# Nanobody substitutions against a Streptomyces DUF4352 domain-containing protein

Target sequence: MASSPPPAADVAAFGRTQRYDDGVEVTVSAPVAFTPSAAAAGHTAGNKAVTLQVTVRNGGGERLELAVVQVRARDGEGREASRVFDAEPDLGTGLSGTLLPGRKAVAAYGFDVPPTTDALLDVEVQIGFERPALFWSGTVE

Starting nanobody sequence: QVQLVESGGGLVQPGRSLRLSCAASGYTISLLFMAWYRQAPGKQRELVASIYPDGDTDYADSVKGRFTISRDNGKNTVYLQMNSLKPEDTAVYYCNVLRGGYWGQGTQVTVSS

Predicted starting complex, target first:
């Protein structure tokens, strides 16, 4: 059985926290498969719907607007996964509002992943235009 | 395939303690944001405590200082230690992935004199 190599130094394993120089910290959980409800939007039959959570902690000294947080996912073949929206689990638009210094926020994100044999997912978090993107990679639970 | 099983509830007098367990299968809880919720009769389900992959925790104001969430990654189990129980803690307690959509049967906690 071959295992995946550890992520590169600038790509974290799921569950690990990455930190910007200004003290803003981001954590992405391992993606978990779920069965979308009949009311879900964005799911295509044959794809694997997954959910993951993103936490942002504002360790900086200034307010942080969470509407500028973008979360994207790609499968192990580089194909971008579309968002899935559902009421249960609560998979809405994601992080929102204003995060005061010293506070943290969490939101769940849904993605529709084409079937693959390796179950790998790459997740990118971008906070605004000036911070570099952060990456997590690993297997779907 | 994925299963979360709550246990450890019961009937206790005010001021006593209980420890709830949440055994997981099909998940690796150390990679997930795990949480305890509770639902009292006639009320909406509410978040009680959460534990993050890095070990950080968060608590509802009503339970701070009395409840402790923890986990044992080797047993793939999340715990809720509930001390100084009050009648208002009476509820069915559920574990889940934070903001998750799968709910088990829960475990009943009843605090009554």
């Amino acid at each position: 059985m071959a295992s995946s190599p550890p992520p590169a130094a600038d790509v974290a394993a799921f569950g690990r926290t990455q930190r910007y120089d200004d003290g803003v910290e981001v954590t992405v959980s391992a993606p978990v498969a779920f069965t979308p409800s009949a009311a879900a939007a964005g799911h295509t039959a044959g794809n694997k719907a997954v959910t993951l959570q993103v936490t942002v902690r504002n360790g900086g000294g200034e307010r942080l607007e969470l509407a500028v947080v973008q979360v994207r996912a790609r499968d192990g073949e580089g194909r971008e996964a579309s968002r899935v929206f559902d009421a249960e689990p609560d998979l809405g638009t994601g992080l929102s509002g204003t995060l005061l210094p010293g506070r943290k926020a969490v939101a769940a994100y849904g993605f529709d992943v084409p079937p693959t044999t390796d179950a790998l997912l790459d997740v990118e978090v971008q906070i605004g235009f000036e911070r570099p993107a952060l990456f997590w990679s690993g297997t779907v639970e | 395939q994925v299963q979360l099983v709550e246990s450890g509830g019961g009937l206790v007098q005010p001021g006593r303690s209980l420890r709830l367990s949440c055994a997981a299968s099909g998940y690796t809880i150390s990679l997930l944001f795990m949480a305890w919720y509770r639902q009292a009769p006639g009320k909406q389900r509410e978040l009680v405590a959460s534990i993050y992959p890095d070990g950080d925790t968060d608590y509802a104001d009503s339970v701070k200082g009395r409840f402790t969430i923890s986990r044992d990654n080797g047993k793939n189990t999340v715990y809720l230690q509930m001390n100084s129980l009050k009648p208002e803690d009476t509820a069915v307690y559920y574990c889940n992935v934070l903001r998750g959509g799968y709910w088990g049967q829960g475990t009943q906690v009843t605090v009554s004199s």

The site spans strands and loops of the target. The binder's CDR1 loop lies against target Ala30 and Val32, CDR2 faces the positively charged Arg57 and Lys104, and CDR3 meets Gln53 and Val106. Numbering is sequential along each chain and follows no antibody scheme.

All structures and binding effects here are computed, not measured. Each round alters the running best, initially the starting nanobody, and is compared with it.

## Round 1: tyrosine 52 to leucine, arginine 99 to phenylalanine

With tyrosine 52 to leucine and arginine 99 to phenylalanine, the predicted complex strengthens greatly. In CDR3, Arg99 only grazes target Val106, Ala107 and Ala108, whereas Phe99 packs against them, and a ring plausibly suits this nonpolar patch better than a charge. In CDR2, Leu52 keeps the tyrosine's contact with target Thr55 but loses Lys104. The substitutions are not separated, and both carry forward.

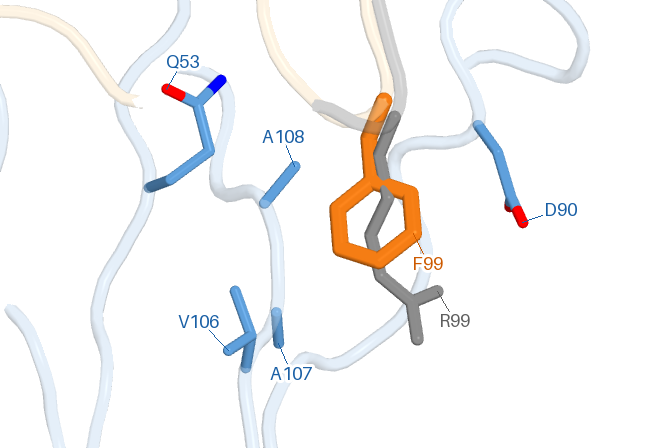
Arginine 99 to phenylalanine near target Val106, Ala107 and Ala108, with the old side chain gray, the new one orange and target residues blue. Here and below, any dashes link polar atoms that lie close in one sampled model; the text goes by what most predictions agree on, which may be fewer bonds.

## Round 2: tyrosine 27 to isoleucine, leucine 98 to histidine

Tyrosine 27 to isoleucine with leucine 98 to histidine leaves the predicted hold far looser. Beforehand, CDR1's Tyr27 rests on target Val32, and CDR3's Leu98 makes a backbone hydrogen bond to target Gln53. The variant cannot be placed reliably, so its contacts are unknown and either change could be responsible. Both are dropped.

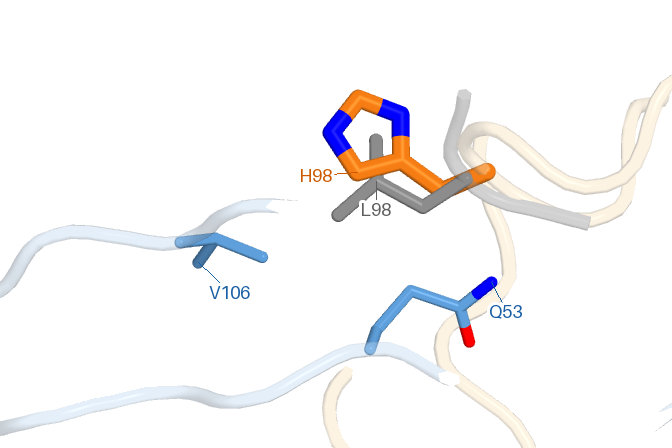
Leucine 98 to histidine beside target Gln53 and Val106.

## Round 3: phenylalanine 99 to alanine

The binder carrying phenylalanine 99 to alanine is predicted to underperform the running best badly. No dependable binding arrangement emerges. A methyl group presumably cannot cover target Val106, Ala107 and Ala108 as the ring does, so this lone change suggests that Phe99 is an anchor. It stays.

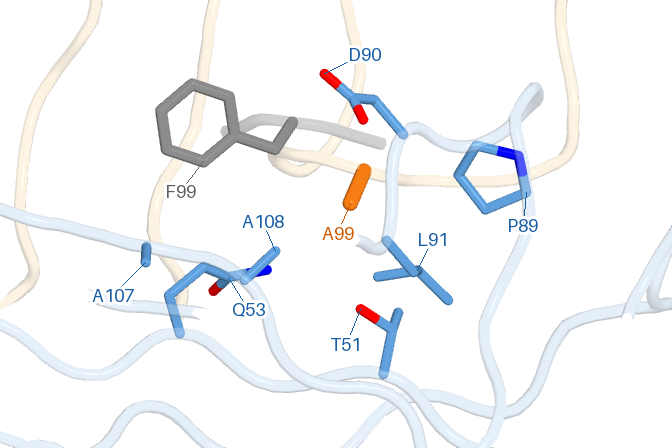
Phenylalanine 99 to alanine near target Asp90, Ala107 and Ala108.

## Round 4: aspartate 54 to histidine, glycine 101 to arginine

The variant with aspartate 54 to histidine and glycine 101 to arginine is expected to bind much worse. CDR2's Asp54 only brushes target Thr17, and CDR3's Gly101 brushes Glu88 and Pro89. Those light contacts do not explain the loss, and the variant's position on the target is uncertain. Neither change is kept.

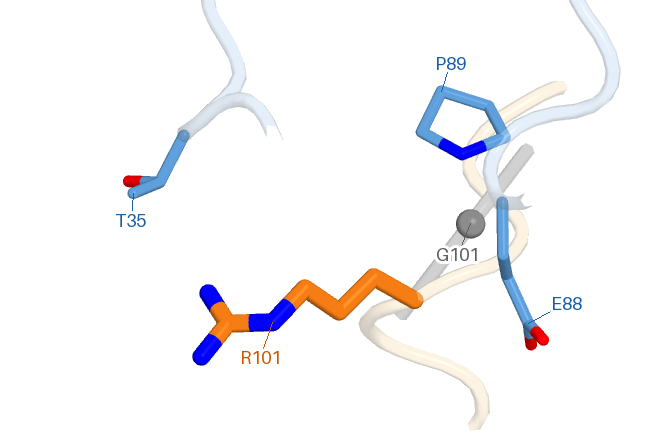
Glycine 101 to arginine, overlaid on the earlier design's pose, near target Thr35, Glu88 and Pro89.

## Round 5: phenylalanine 33 to valine

Modelled with the target, the phenylalanine 33 to valine variant appears to be a stronger binder. In CDR1, Phe33 spreads over target Thr27, Ser29, Gln53, Thr55 and Val106. Val33 packs only on Gln53 and adds a backbone hydrogen bond to it.

CDR2's contacts shift too: Leu52 trades target Thr55 for Lys104, while binder Asp54 and Asp58 gain salt bridges to target Arg57 and Lys104, respectively. Removing the ring may let these polar partners settle together. Val33 carries forward.

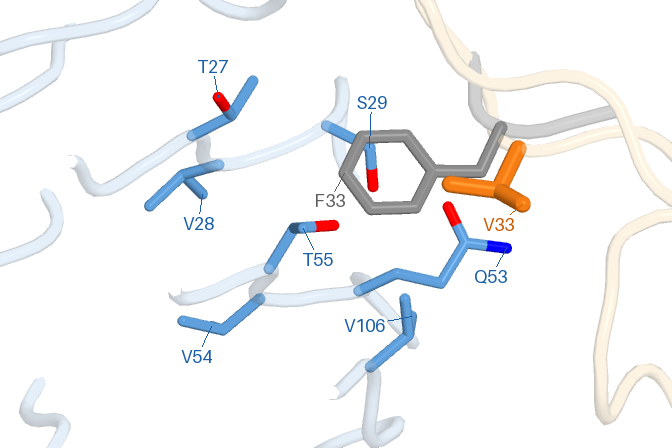
Phenylalanine 33 to valine among target Thr27, Ser29, Gln53, Thr55 and Val106.

## Round 6: leucine 32 to phenylalanine, aspartate 58 to serine

Owing to leucine 32 to phenylalanine and aspartate 58 to serine, the modelled complex weakens sharply. CDR1's Phe32 keeps the leucine's packing on target Ala30 and Val32 and also reaches Glu141. The neutral Ser58 loses the salt bridge to target Lys104. That loss is a plausible cause, though the bulkier ring could also contribute. Both are dropped.

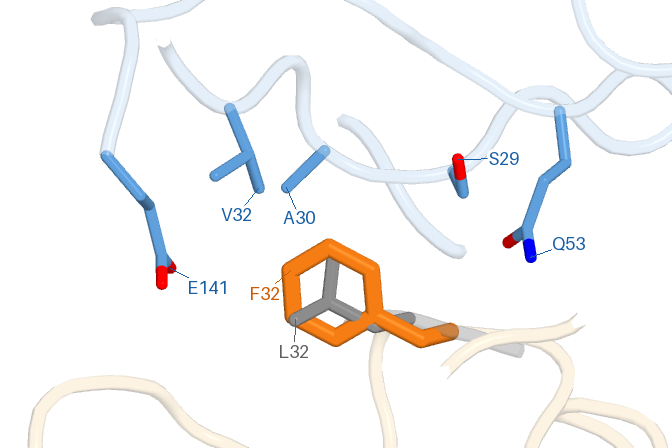
Leucine 32 to phenylalanine near target Ala30, Val32 and Glu141.

## Round 7: valine 33 to arginine

Valine 33 to arginine makes the predicted grip much looser. Val33 fits against target Gln53, whereas the arginine variant finds no convincing placement. A long, charged side chain is probably hard to accommodate where compact valine sits. Val33 remains.

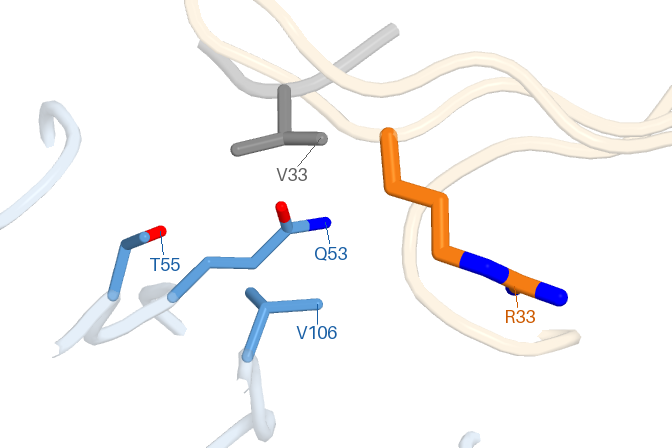
Valine 33 to arginine near target Gln53, Thr55 and Val106.

## Round 8: tyrosine 27 to histidine, phenylalanine 99 to threonine

With tyrosine 27 to histidine and phenylalanine 99 to threonine, the binder falls far short of the running best in predicted binding. In the running best, Phe99 also packs on target Asp90, and their backbones share a hydrogen bond. Thr99 loses that bond and merely skims the patch, while binder Asp58 loses its bridge to target Lys104.

His27 packs on target Glu141, which Tyr27 only grazes, but this and other new contacts evidently do not compensate. The result fits a need for the ring at 99 without isolating it. Both are dropped.

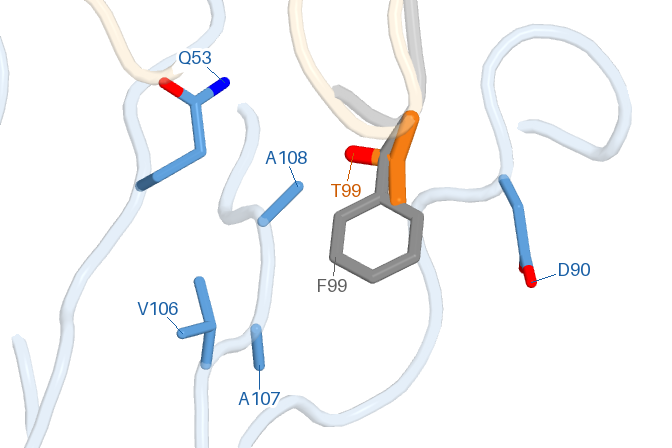
Phenylalanine 99 to threonine near target Asp90, Val106, Ala107 and Ala108.

## Round 9: leucine 52 to tyrosine, tyrosine 102 to aspartate

The variant with leucine 52 to tyrosine and tyrosine 102 to aspartate is predicted to bind better. Leu52 packs only on target Lys104, while the restored tyrosine's broad ring spans Thr55, Lys104 and Val106. In CDR3, Tyr102 has no stable contact, and Asp102 just brushes target Phe34 and Thr35. Wider packing at 52 is the more visible explanation, but the credit cannot be divided. Both carry forward.

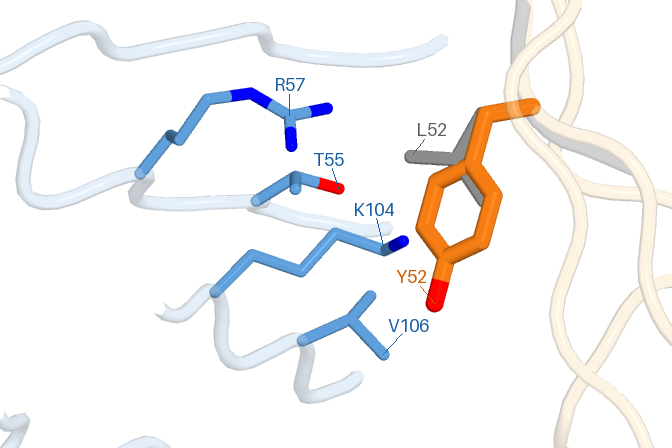
Leucine 52 to tyrosine beside target Thr55, Lys104 and Val106.

## Round 10: leucine 98 to proline

In the model, the leucine 98 to proline variant looks like a much weaker binder. Pro98 packs on target Gln53 but loses leucine's backbone hydrogen bond to it and the contact with Val106. Framework residues Arg45 and Trp103 also lose their salt bridge and hydrogen bond to target Glu88. Proline lacks a backbone NH and restricts the chain, so it may distort CDR3. Leu98 stays.

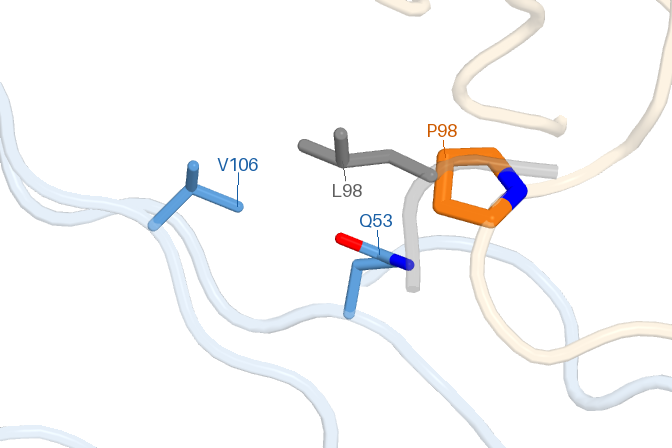
Leucine 98 to proline beside target Gln53 and Val106.

## Round 11: threonine 28 to serine, valine 33 to isoleucine

With threonine 28 to serine and valine 33 to isoleucine, the predicted complex weakens greatly. Neither residue at CDR1 position 28 holds a lasting contact, and Ile33 meets target Gln53 as valine does. The differences lie elsewhere: binder Leu31 gives up its packing and backbone hydrogen bond with target Ala30 for contact with Gly15, and binder Tyr52 loses target Thr55. Either substitution might unsettle CDR1, and neither is kept.

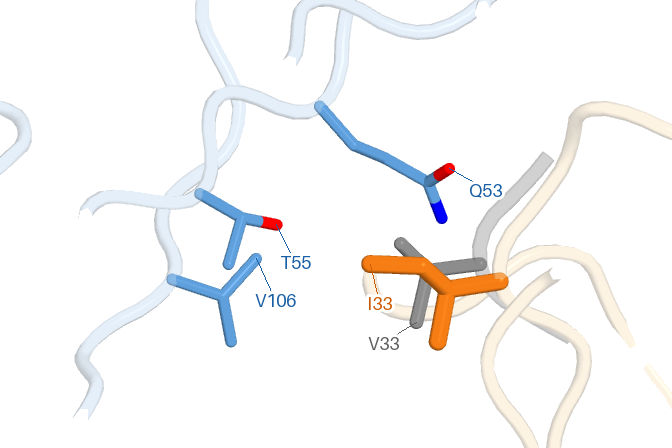
Valine 33 to isoleucine near target Gln53, Thr55 and Val106.

## Round 12: tyrosine 27 to lysine, phenylalanine 99 to tyrosine

Tyrosine 27 to lysine with phenylalanine 99 to tyrosine leaves the computed hold far looser. Lys27 keeps target Val32, adding a salt bridge to Glu141 and a hydrogen bond to the Pro31 backbone. Tyr99 keeps target Val106 and Ala107 but loses Asp90 and Ala108, and binder Asp54 loses its bridge to target Arg57. The added hydroxyl may fit the patch poorly, though it is not tested alone. Both are dropped.

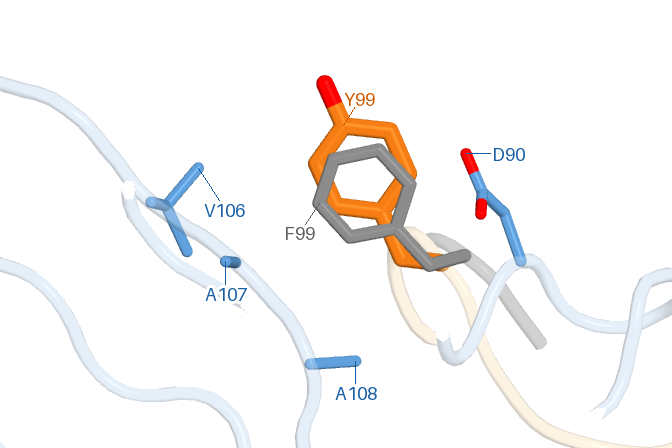
Phenylalanine 99 to tyrosine near target Asp90, Val106, Ala107 and Ala108.

## Round 13: threonine 28 to arginine, phenylalanine 99 to tryptophan

The binder carrying threonine 28 to arginine and phenylalanine 99 to tryptophan is predicted to underperform the running best. Arg28 gains a salt bridge and a backbone hydrogen bond to target Glu141. Trp99 still covers target Val106, Ala107 and Ala108 but loses the packing and backbone bond with Asp90. The larger ring may displace the backbone, although Arg28 could share responsibility. Neither is kept.

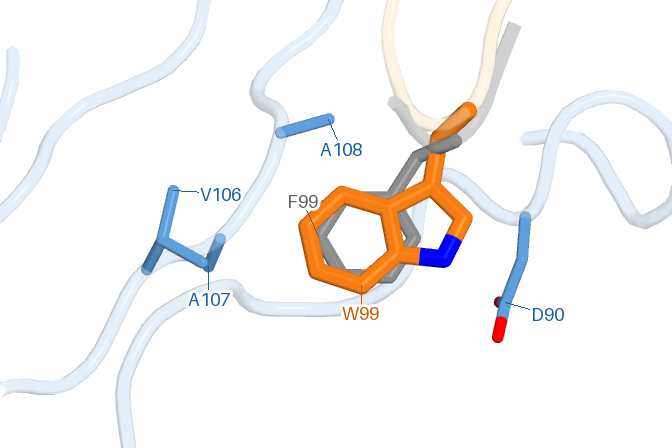
Phenylalanine 99 to tryptophan near target Asp90, Val106, Ala107 and Ala108.

## Round 14: threonine 28 to serine

On its own, threonine 28 to serine is expected to make binding much worse. Ser28 gains a backbone hydrogen bond to target Glu141, and binder Leu31 again touches target Gly15. These gains do not explain the decline; threonine's branched side chain may help shape CDR1. This change could account for round 11 by itself, leaving Ile33's effect unresolved. Thr28 stays.

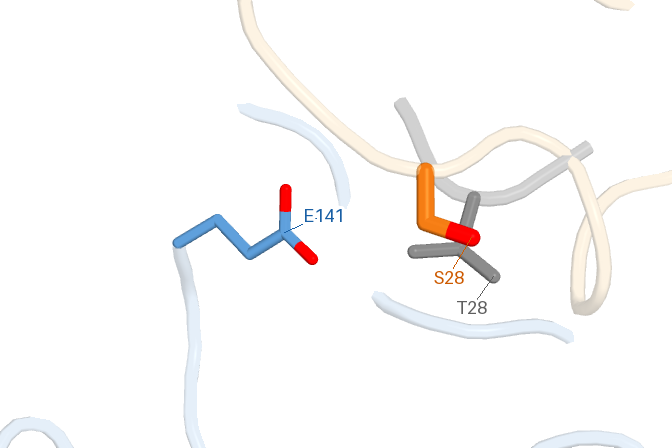
Threonine 28 to serine beside target Glu141.

## Round 15: tyrosine 27 to valine, aspartate 58 to asparagine

As modelled, the variant with tyrosine 27 to valine and aspartate 58 to asparagine seems a weaker binder. Val27 preserves the packing on target Val32. Asn58, similar to aspartate in shape but uncharged, only grazes target Lys104, and binder Asp54 and Asp56 lose their bridges to target Arg57. As in round 6, charge at 58 appears useful, though it is not isolated. Both are dropped.

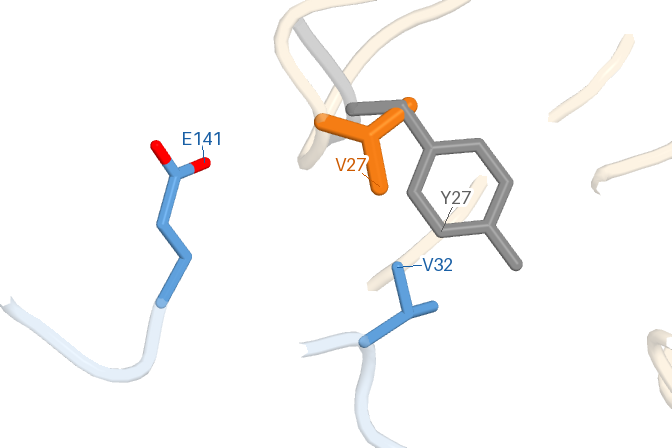
Tyrosine 27 to valine near target Val32 and Glu141.

## What this target wants from a binder

The overall best is the round 9 design: QVQLVESGGGLVQPGRSLRLSCAASGYTISLLVMAWYRQAPGKQRELVASIYPDGDTDYADSVKGRFTISRDNGKNTVYLQMNSLKPEDTAVYYCNVLFGGDWGQGTQVTVSS

It differs from the start by phenylalanine 33 to valine, arginine 99 to phenylalanine and tyrosine 102 to aspartate. Its modelled interface is confident, and its predicted binding is far stronger.

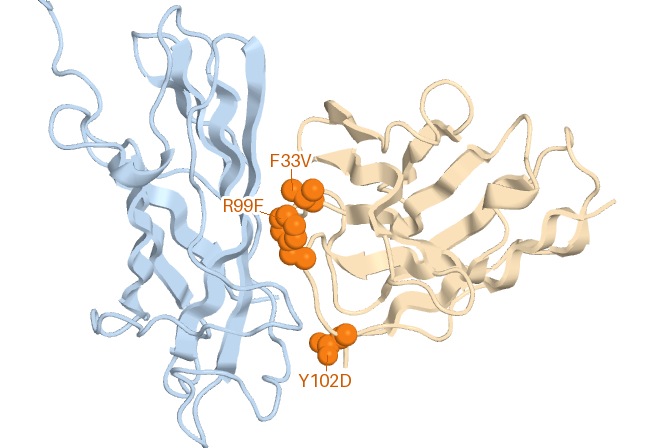
The whole final complex, with the target pale blue, the binder pale orange and side chains that differ from the start as orange spheres.

In CDR3, the predictions favor Phe99, covering target Val106 to Ala108 and bonding to the Asp90 backbone, beside Leu98, whose backbone bonds to target Gln53. In CDR2, they favor Tyr52 across target Thr55, Lys104 and Val106, with negative charges at 54, 56 and 58 facing target Arg57 and Lys104. In CDR1, they favor compact Val33 against target Gln53, and retaining Thr28 along with Tyr27, Leu31 and Leu32, which pack around target Ala30 and Val32. Framework Arg45 and Trp103 hold target Glu88.

The predictions argue against alanine at 99, proline at 98, arginine at 33 and serine at 28, each tested alone. Evidence from paired substitutions also discourages other replacements at 99 and neutralizing Asp58. New contacts with target Glu141 never accompany a predicted gain, so they look like a poor trade for the central packing and hydrogen bonds.